# Fitting a minibinder to a GTP cyclohydrolase 1 type 2 homolog

How does a small protein hold on to a surface where greasy and charged groups sit side by side? This site on a GTP cyclohydrolase 1 type 2 homolog from Ruminococcus posed that problem. Its helices presented a phenylalanine, a leucine and several alanines alongside glutamate and lysine, while nearby loops offered acidic side chains and glycine backbone. Covering nonpolar groups generally pays, but taking water away from polar ones has a cost unless they find new partners.

The target sequence: MLTVKEVYEAIDAFAPFASQESWDNSGLLVGGMAQPADRILTTLDISEAIVAQAVAEQVQLVVAHHPVIFSPLKTLPPDSPVYQLAAHGIAAICVHTPLDMAPLGLNTFAHTLLEKPLALQGTQEVLEPSWTDGRGFGWIDTSARTWTPQTLAQTLQTAFGEVRYSAAERSIRKIAYCSGSAASMLELAAAKGCDALITGDIKHDRWYAAEFAGIALFDCGHYGTERFAAGILAEQIRKALPVAQVTENAGRNPAEFCRGVEKA

The starting binder, 85 residues long: SDLEREYERMFAGMTIAEIFDYLRDRLLGSGGRFSPDDVRALIRAIVRTALKSPEERREAFEKIARNVLSRYLSEEELEEFIRRQ

A script chose the mutations, building each candidate on the best design so far, here called the working design. All structures and changes in binding were computed predictions, and none was checked by measurement.

Residues with three-digit numbers below belong to the target, and the rest to the binder. At the start, binder helix 2 lay across target E187, L188, F212 and A213, helix 3 met A191, and helix 4 reached the loop residues G193, D195 and G214.

## Helices 2 and 4 around the target's alanines

The first candidate combined F20M, R24N and E56H, and was classed as sharply reducing predicted affinity. Binder F20 had rested against target E187, F212 and A213, R24 had leaned on F212, and E56 had formed a salt bridge with K174. The mutant could not be placed reliably on the target. Lost packing and lost charge pairing were both plausible causes, and the starting design was retained.

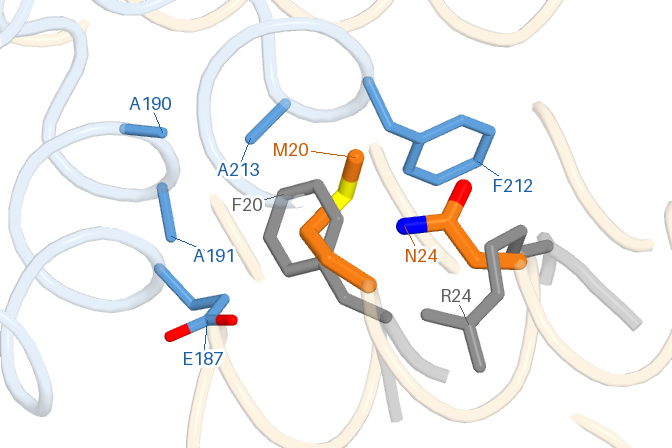
F20M and R24N laid onto the earlier pose, with old side chains in gray, new ones in orange, and target residues including E187, F212 and A213 in blue. These views use one predicted model apiece and draw its polar contacts as dashes; some don't hold up in repeat predictions, and the text doesn't count them.

The predicted affinity conferred by I64L exceeded that of the working design. In helix 4, isoleucine had only grazed target A190 and A191, and leucine only grazed A213. Binder F20, however, gained contacts with A190 and A191, suggesting that moving the side chain's branch point let the ring settle more fully. I64L was carried forward.

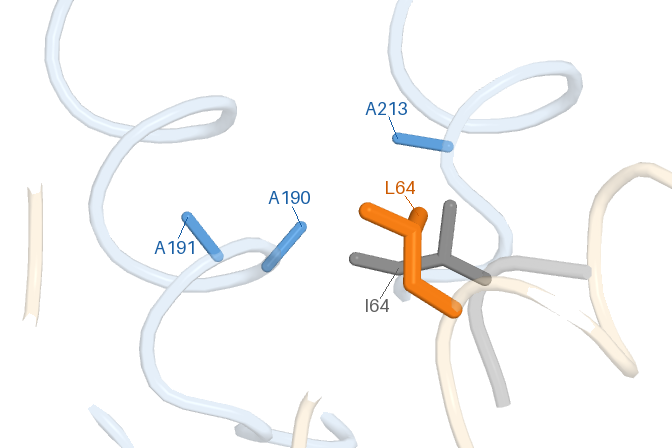
I64L beside target A190, A191 and A213.

A quick look at A60E suggested that it badly hurt predicted binding. The small alanine in helix 4 had sat just within reach of target A191, K192 and G193, and no dependable pose emerged with glutamate. An acid may have been unwelcome near backbone carbonyls and target D195, despite the nearby lysine. Alanine stayed.

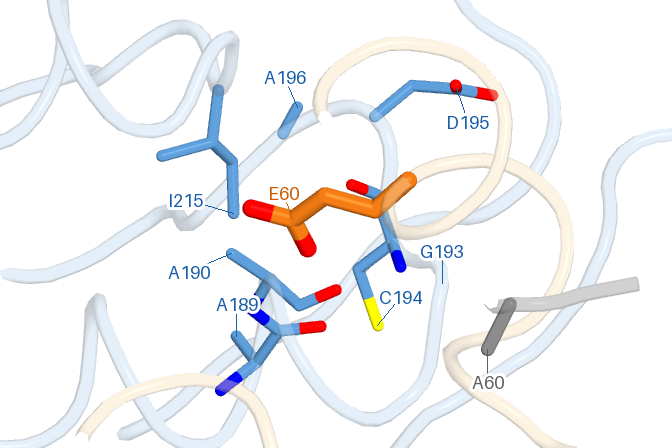
A60E laid onto the earlier pose, near target A190, G193 and D195.

The double mutant F20W and K63N fell in the strongly affinity-reducing class in the predictions. Tryptophan kept most of F20's partners but lost target A191. Asparagine preserved K63's hydrogen bond to the G193 backbone, but not its salt bridge with D195. Elsewhere, binder L23 and V68 came off F212, and N67 lost its hydrogen bond to G214. The larger ring, the missing charge or both could have been responsible, and neither mutation was kept.

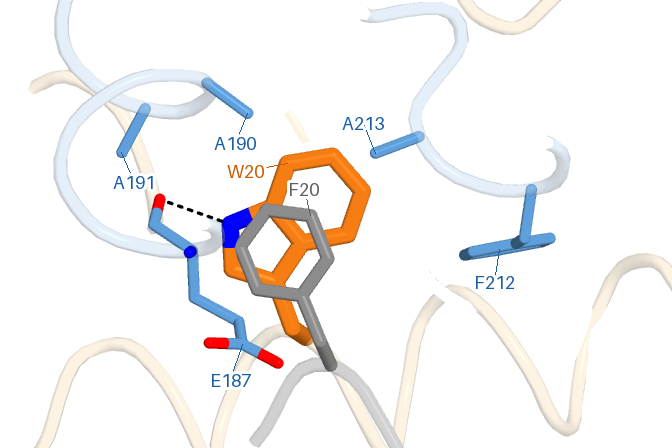
F20W among target E187, A190, A191, F212 and A213.

## Helix 4 and the glycine loops

With K63E, modelled affinity trailed far behind that of the working design. Lysine had both bonded to the target's G193 backbone and paired with D195, whereas the mutant had no convincing placement. Glutamate normally cannot donate that hydrogen bond and would face a like charge, a likely explanation for the drop. K63 remained.

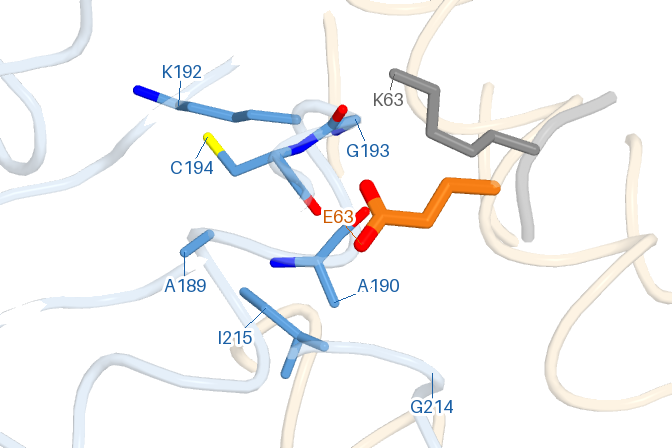
K63E overlaid on the earlier pose, with target K192, G193 and G214.

Taken together, D21E, R48A and N67S seemed to do serious harm to computed binding. Binder D21 and R48 had made no lasting contact with the target, while N67 had touched A213 and G214 and hydrogen-bonded to the G214 backbone. Serine may have been too short to do the same, but with an uncertain pose and two other mutations, that remained a guess. The candidate was dropped.

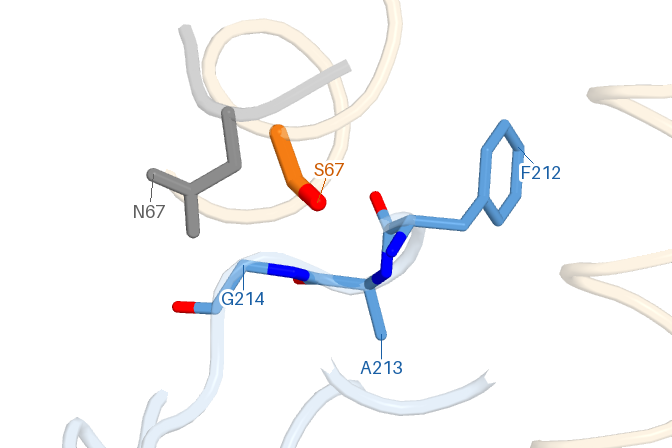
N67S laid onto the earlier pose beside target F212, A213 and G214.

## The surface around target A191 and K192

The I46H mutant was predicted to be strongly affinity-reducing. Isoleucine in helix 3 had rested on target A191, a simple hydrocarbon contact, and histidine yielded no trustworthy pose. A flat, polar ring was probably a poor substitute, either against that methyl group or within the binder's own fold. I46 was retained.

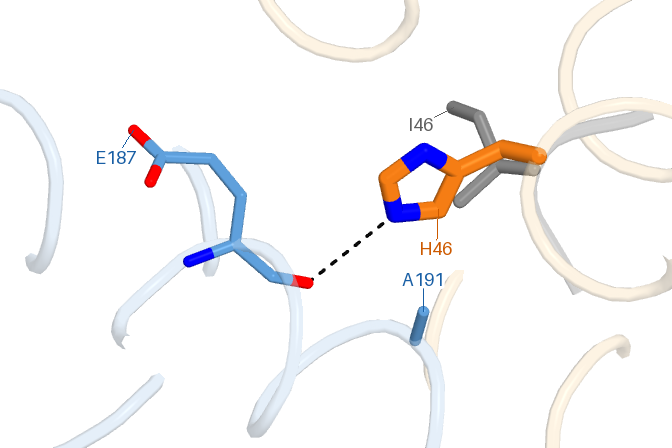
I46H near target E187 and A191.

The affinity expected from I16L, L27F and A60Y fell far short of the working design's. Binder I16 had covered target E187 and L188, L27 had met F212, and A60 had skimmed the stretch from A191 to G193. Tyrosine might have crowded that stretch, but the complex was too uncertain to separate this from the helix 2 changes. All three were discarded.

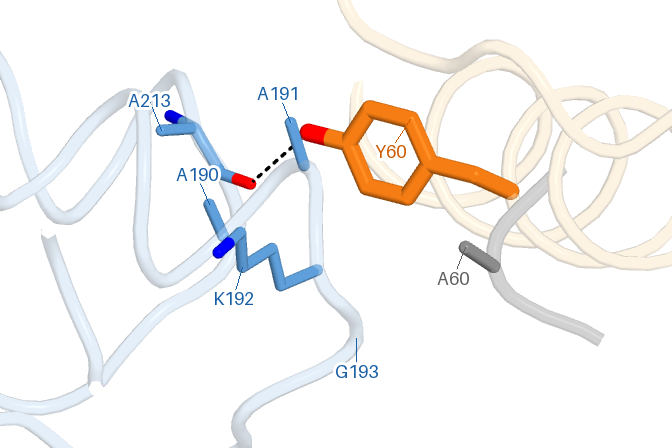
A60Y with target A190, A191, K192, G193 and A213.

On its own, A60D appeared very damaging to predicted binding. Alanine's glancing contacts with target A191, K192 and G193 gave way to no reliable pose. Since both acids had now fared badly, glutamate's length alone seemed an unlikely explanation, and negative charge a more likely one. The working design was unchanged.

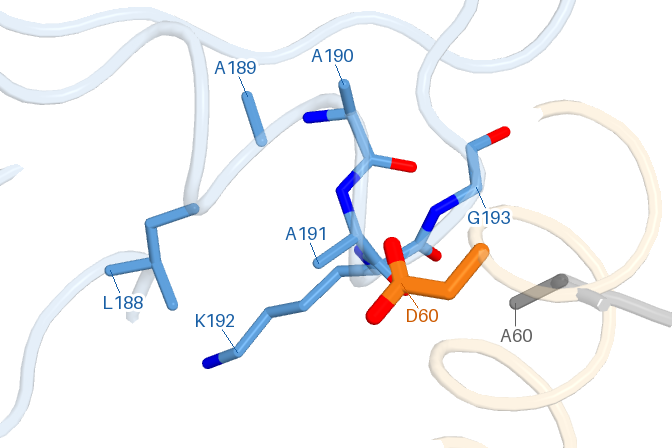
A60D placed on the earlier pose, alongside target A191, K192 and G193.

The candidate carrying F20Y, L51T and A60V was classed as greatly lowering modelled affinity. F20 had spanned target E187, A190, A191, F212 and A213, the binder's loop residue L51 had leaned on K192, and A60 had made only faint contact. A hydroxyl among the alanines could have been costly, as could a branched valine in helix 4. No credible pose was available to decide, and the set was dropped.

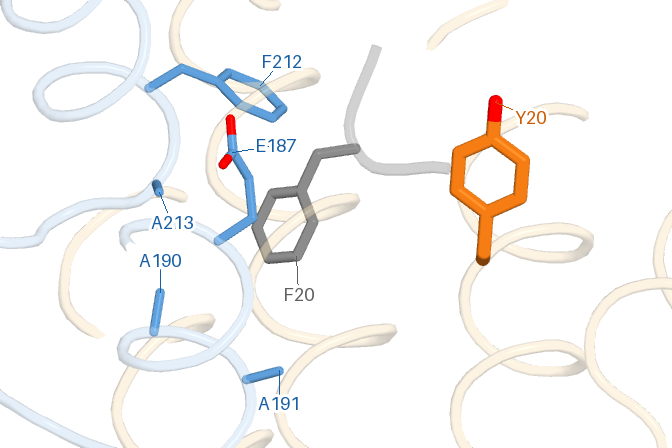
F20Y laid onto the earlier pose among target E187, A190, A191, F212 and A213.

L23A with A50R conferred a predicted affinity far below that of the working design. Arginine kept A50's contacts with target A191 and K192 and added L188. Binder I16 also regained A191, and E56 recovered its starting salt bridge with K174. Against that, shortening L23 nearly removed its contact with F212, and K63 stopped packing against G193. The additions apparently could not offset uncovering F212, or perhaps placing a positive charge beside K192. Neither mutation was kept.

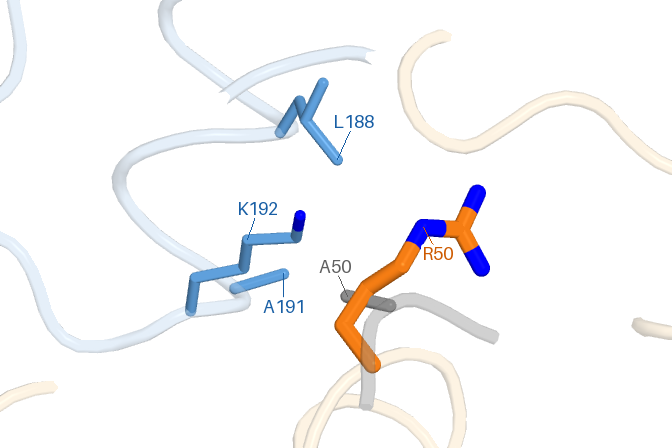
A50R against target L188, A191 and K192.

The pairing of R26A and A60N seemed to help predicted binding. Binder position 26 had no persistent target contact before or after, but N60 settled against K192 and hydrogen-bonded to the G193 backbone. V68 gained A213, although F20 lost A190 and A191 and N67 lost its bond to G214. Asparagine is about the size of aspartate, yet is neutral and can donate hydrogen bonds, which could explain their different fates. R26A may also have contributed, and both entered the working design.

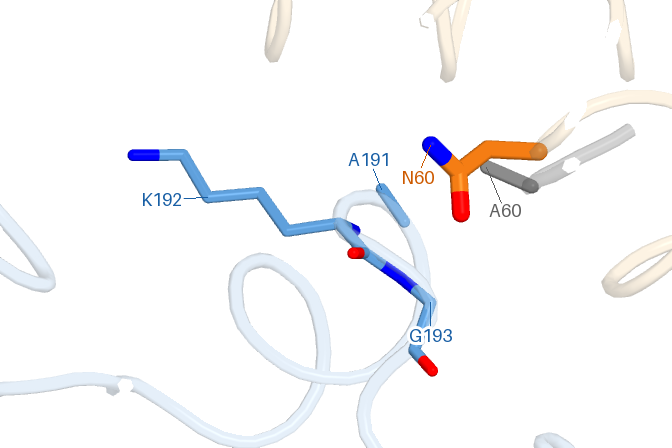
A60N beside target A191, K192 and G193.

## Helix 2 along target E187 and F212

The triple mutant I16W, A17N and R24W was computed to be severely affinity-reducing. Binder I16 had lain against target E187 and L188, A17 against E187, and R24 against F212. Adding bulk all along this face may have kept the helix from seating, though no reliable pose showed it. The candidate was set aside.

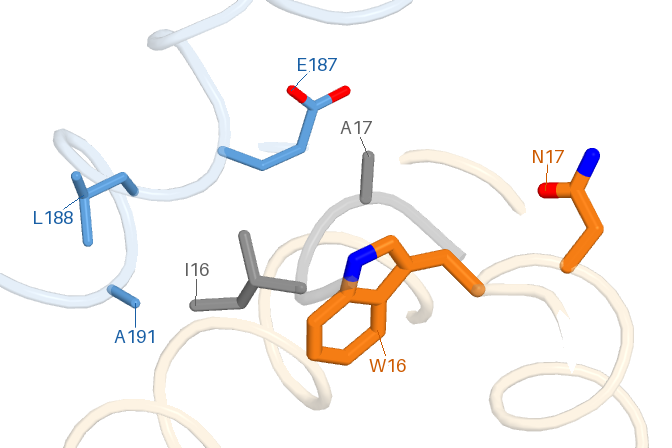
I16W and A17N overlaid on the earlier pose, with target E187, L188 and A191.

Predicted affinity with A17N, F20K and I46W lagged far behind the working design's. A17 had touched target E187, F20 had bridged E187, F212 and A213, and I46 had met A191. The mutant's placement was unresolved. Swapping an aromatic ring for a charge over a largely nonpolar patch was an obvious suspect, but the two enlarged side chains could also have interfered. None was adopted.

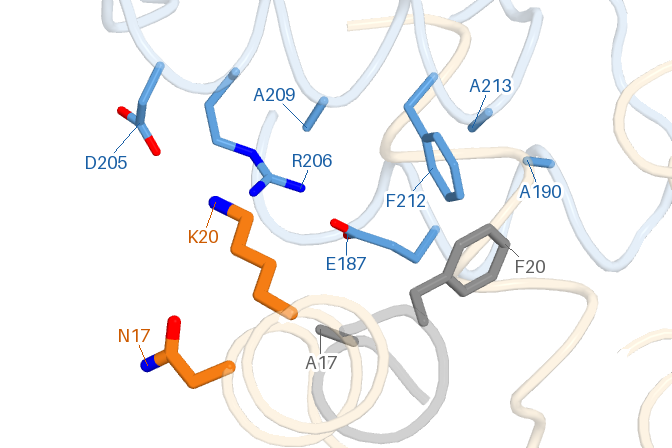
F20K and A17N laid onto the earlier pose, near target E187, A190, F212 and A213.

A check of L23R, E56V and R71S pointed to much weaker predicted binding. In the working design, L23 had rested on target F212, R71 had hydrogen-bonded to the E211 backbone, and E56 had sat near the like-charged E125. Any relief from removing that repulsion was presumably outweighed by other losses, though the new contacts could not be established. The working design stood.

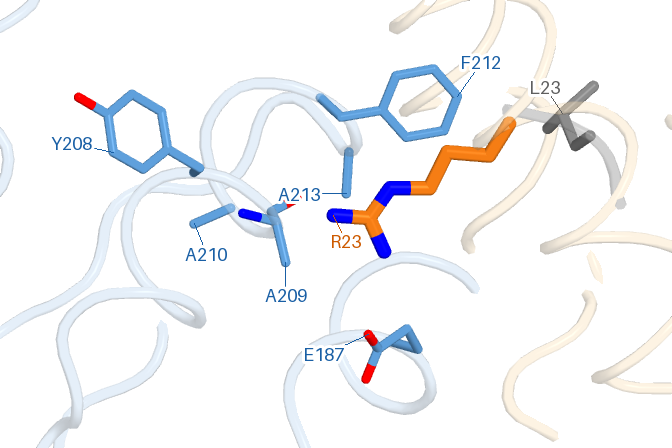
L23R placed on the earlier pose, with target Y208, A209, F212 and A213.

The affinity computed for I16H, I19R and L51T surpassed that of the working design. Histidine kept the contacts with target E187 and L188, position 19 still had no steady partner, and threonine only brushed A191 and K192 where leucine had pressed on K192. Binder F20 regained A190, N67 recovered its bond to G214, and N60's hydrogen bond moved from the backbone of G193 to that of K192. A polar ring may have suited the neighborhood of E187, but no mutation could be credited alone. All three were kept.

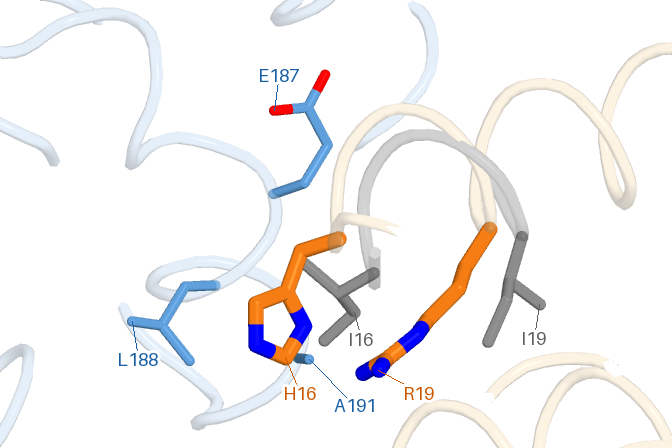
I16H and I19R with target E187, L188 and A191.

## The interface as a whole

That candidate was the best overall, carrying I16H, I19R, R26A, L51T, A60N and I64L. Its predicted binding was far better than the starting design's, and its interface was modelled with confidence.

The final sequence: SDLEREYERMFAGMTHAERFDYLRDALLGSGGRFSPDDVRALIRAIVRTATKSPEERRENFEKLARNVLSRYLSEEELEEFIRRQ

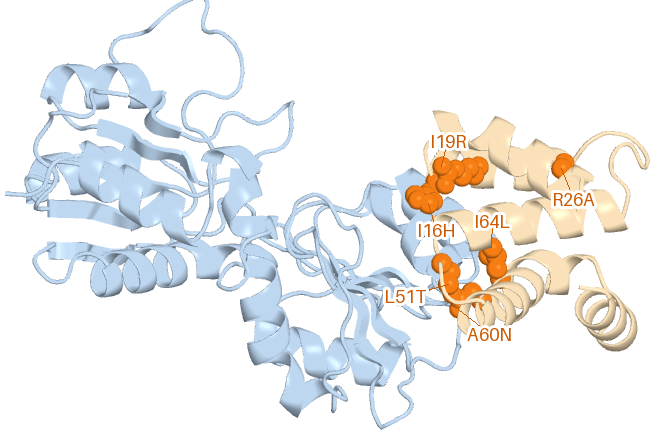
The final complex, with the target in pale blue, the binder in pale orange and side chains that differ from the start as orange spheres.

The predictions favored a nonpolar center on binder helix 2: phenylalanine at 20 spanning target E187, A190, A191, F212 and A213, with L23, R24, L27 and helix 4's V68 gathered around F212. Every candidate that replaced F20 or L23 fared much worse, although each carried other mutations too. Single changes supported leucine over isoleucine at 64 and isoleucine over histidine at 46. Beside target E187, the best design had histidine at 16 and a small alanine at 17.

Along the target's loops, the predictions favored hydrogen-bond donors on helix 4: asparagine at 60 and 67 for the backbone at K192 and G214, and lysine at 63 for both G193 and D195. They argued most clearly against acids at 60 or 63, and more tentatively against larger rings along helix 2 or new charges at 20 and 23.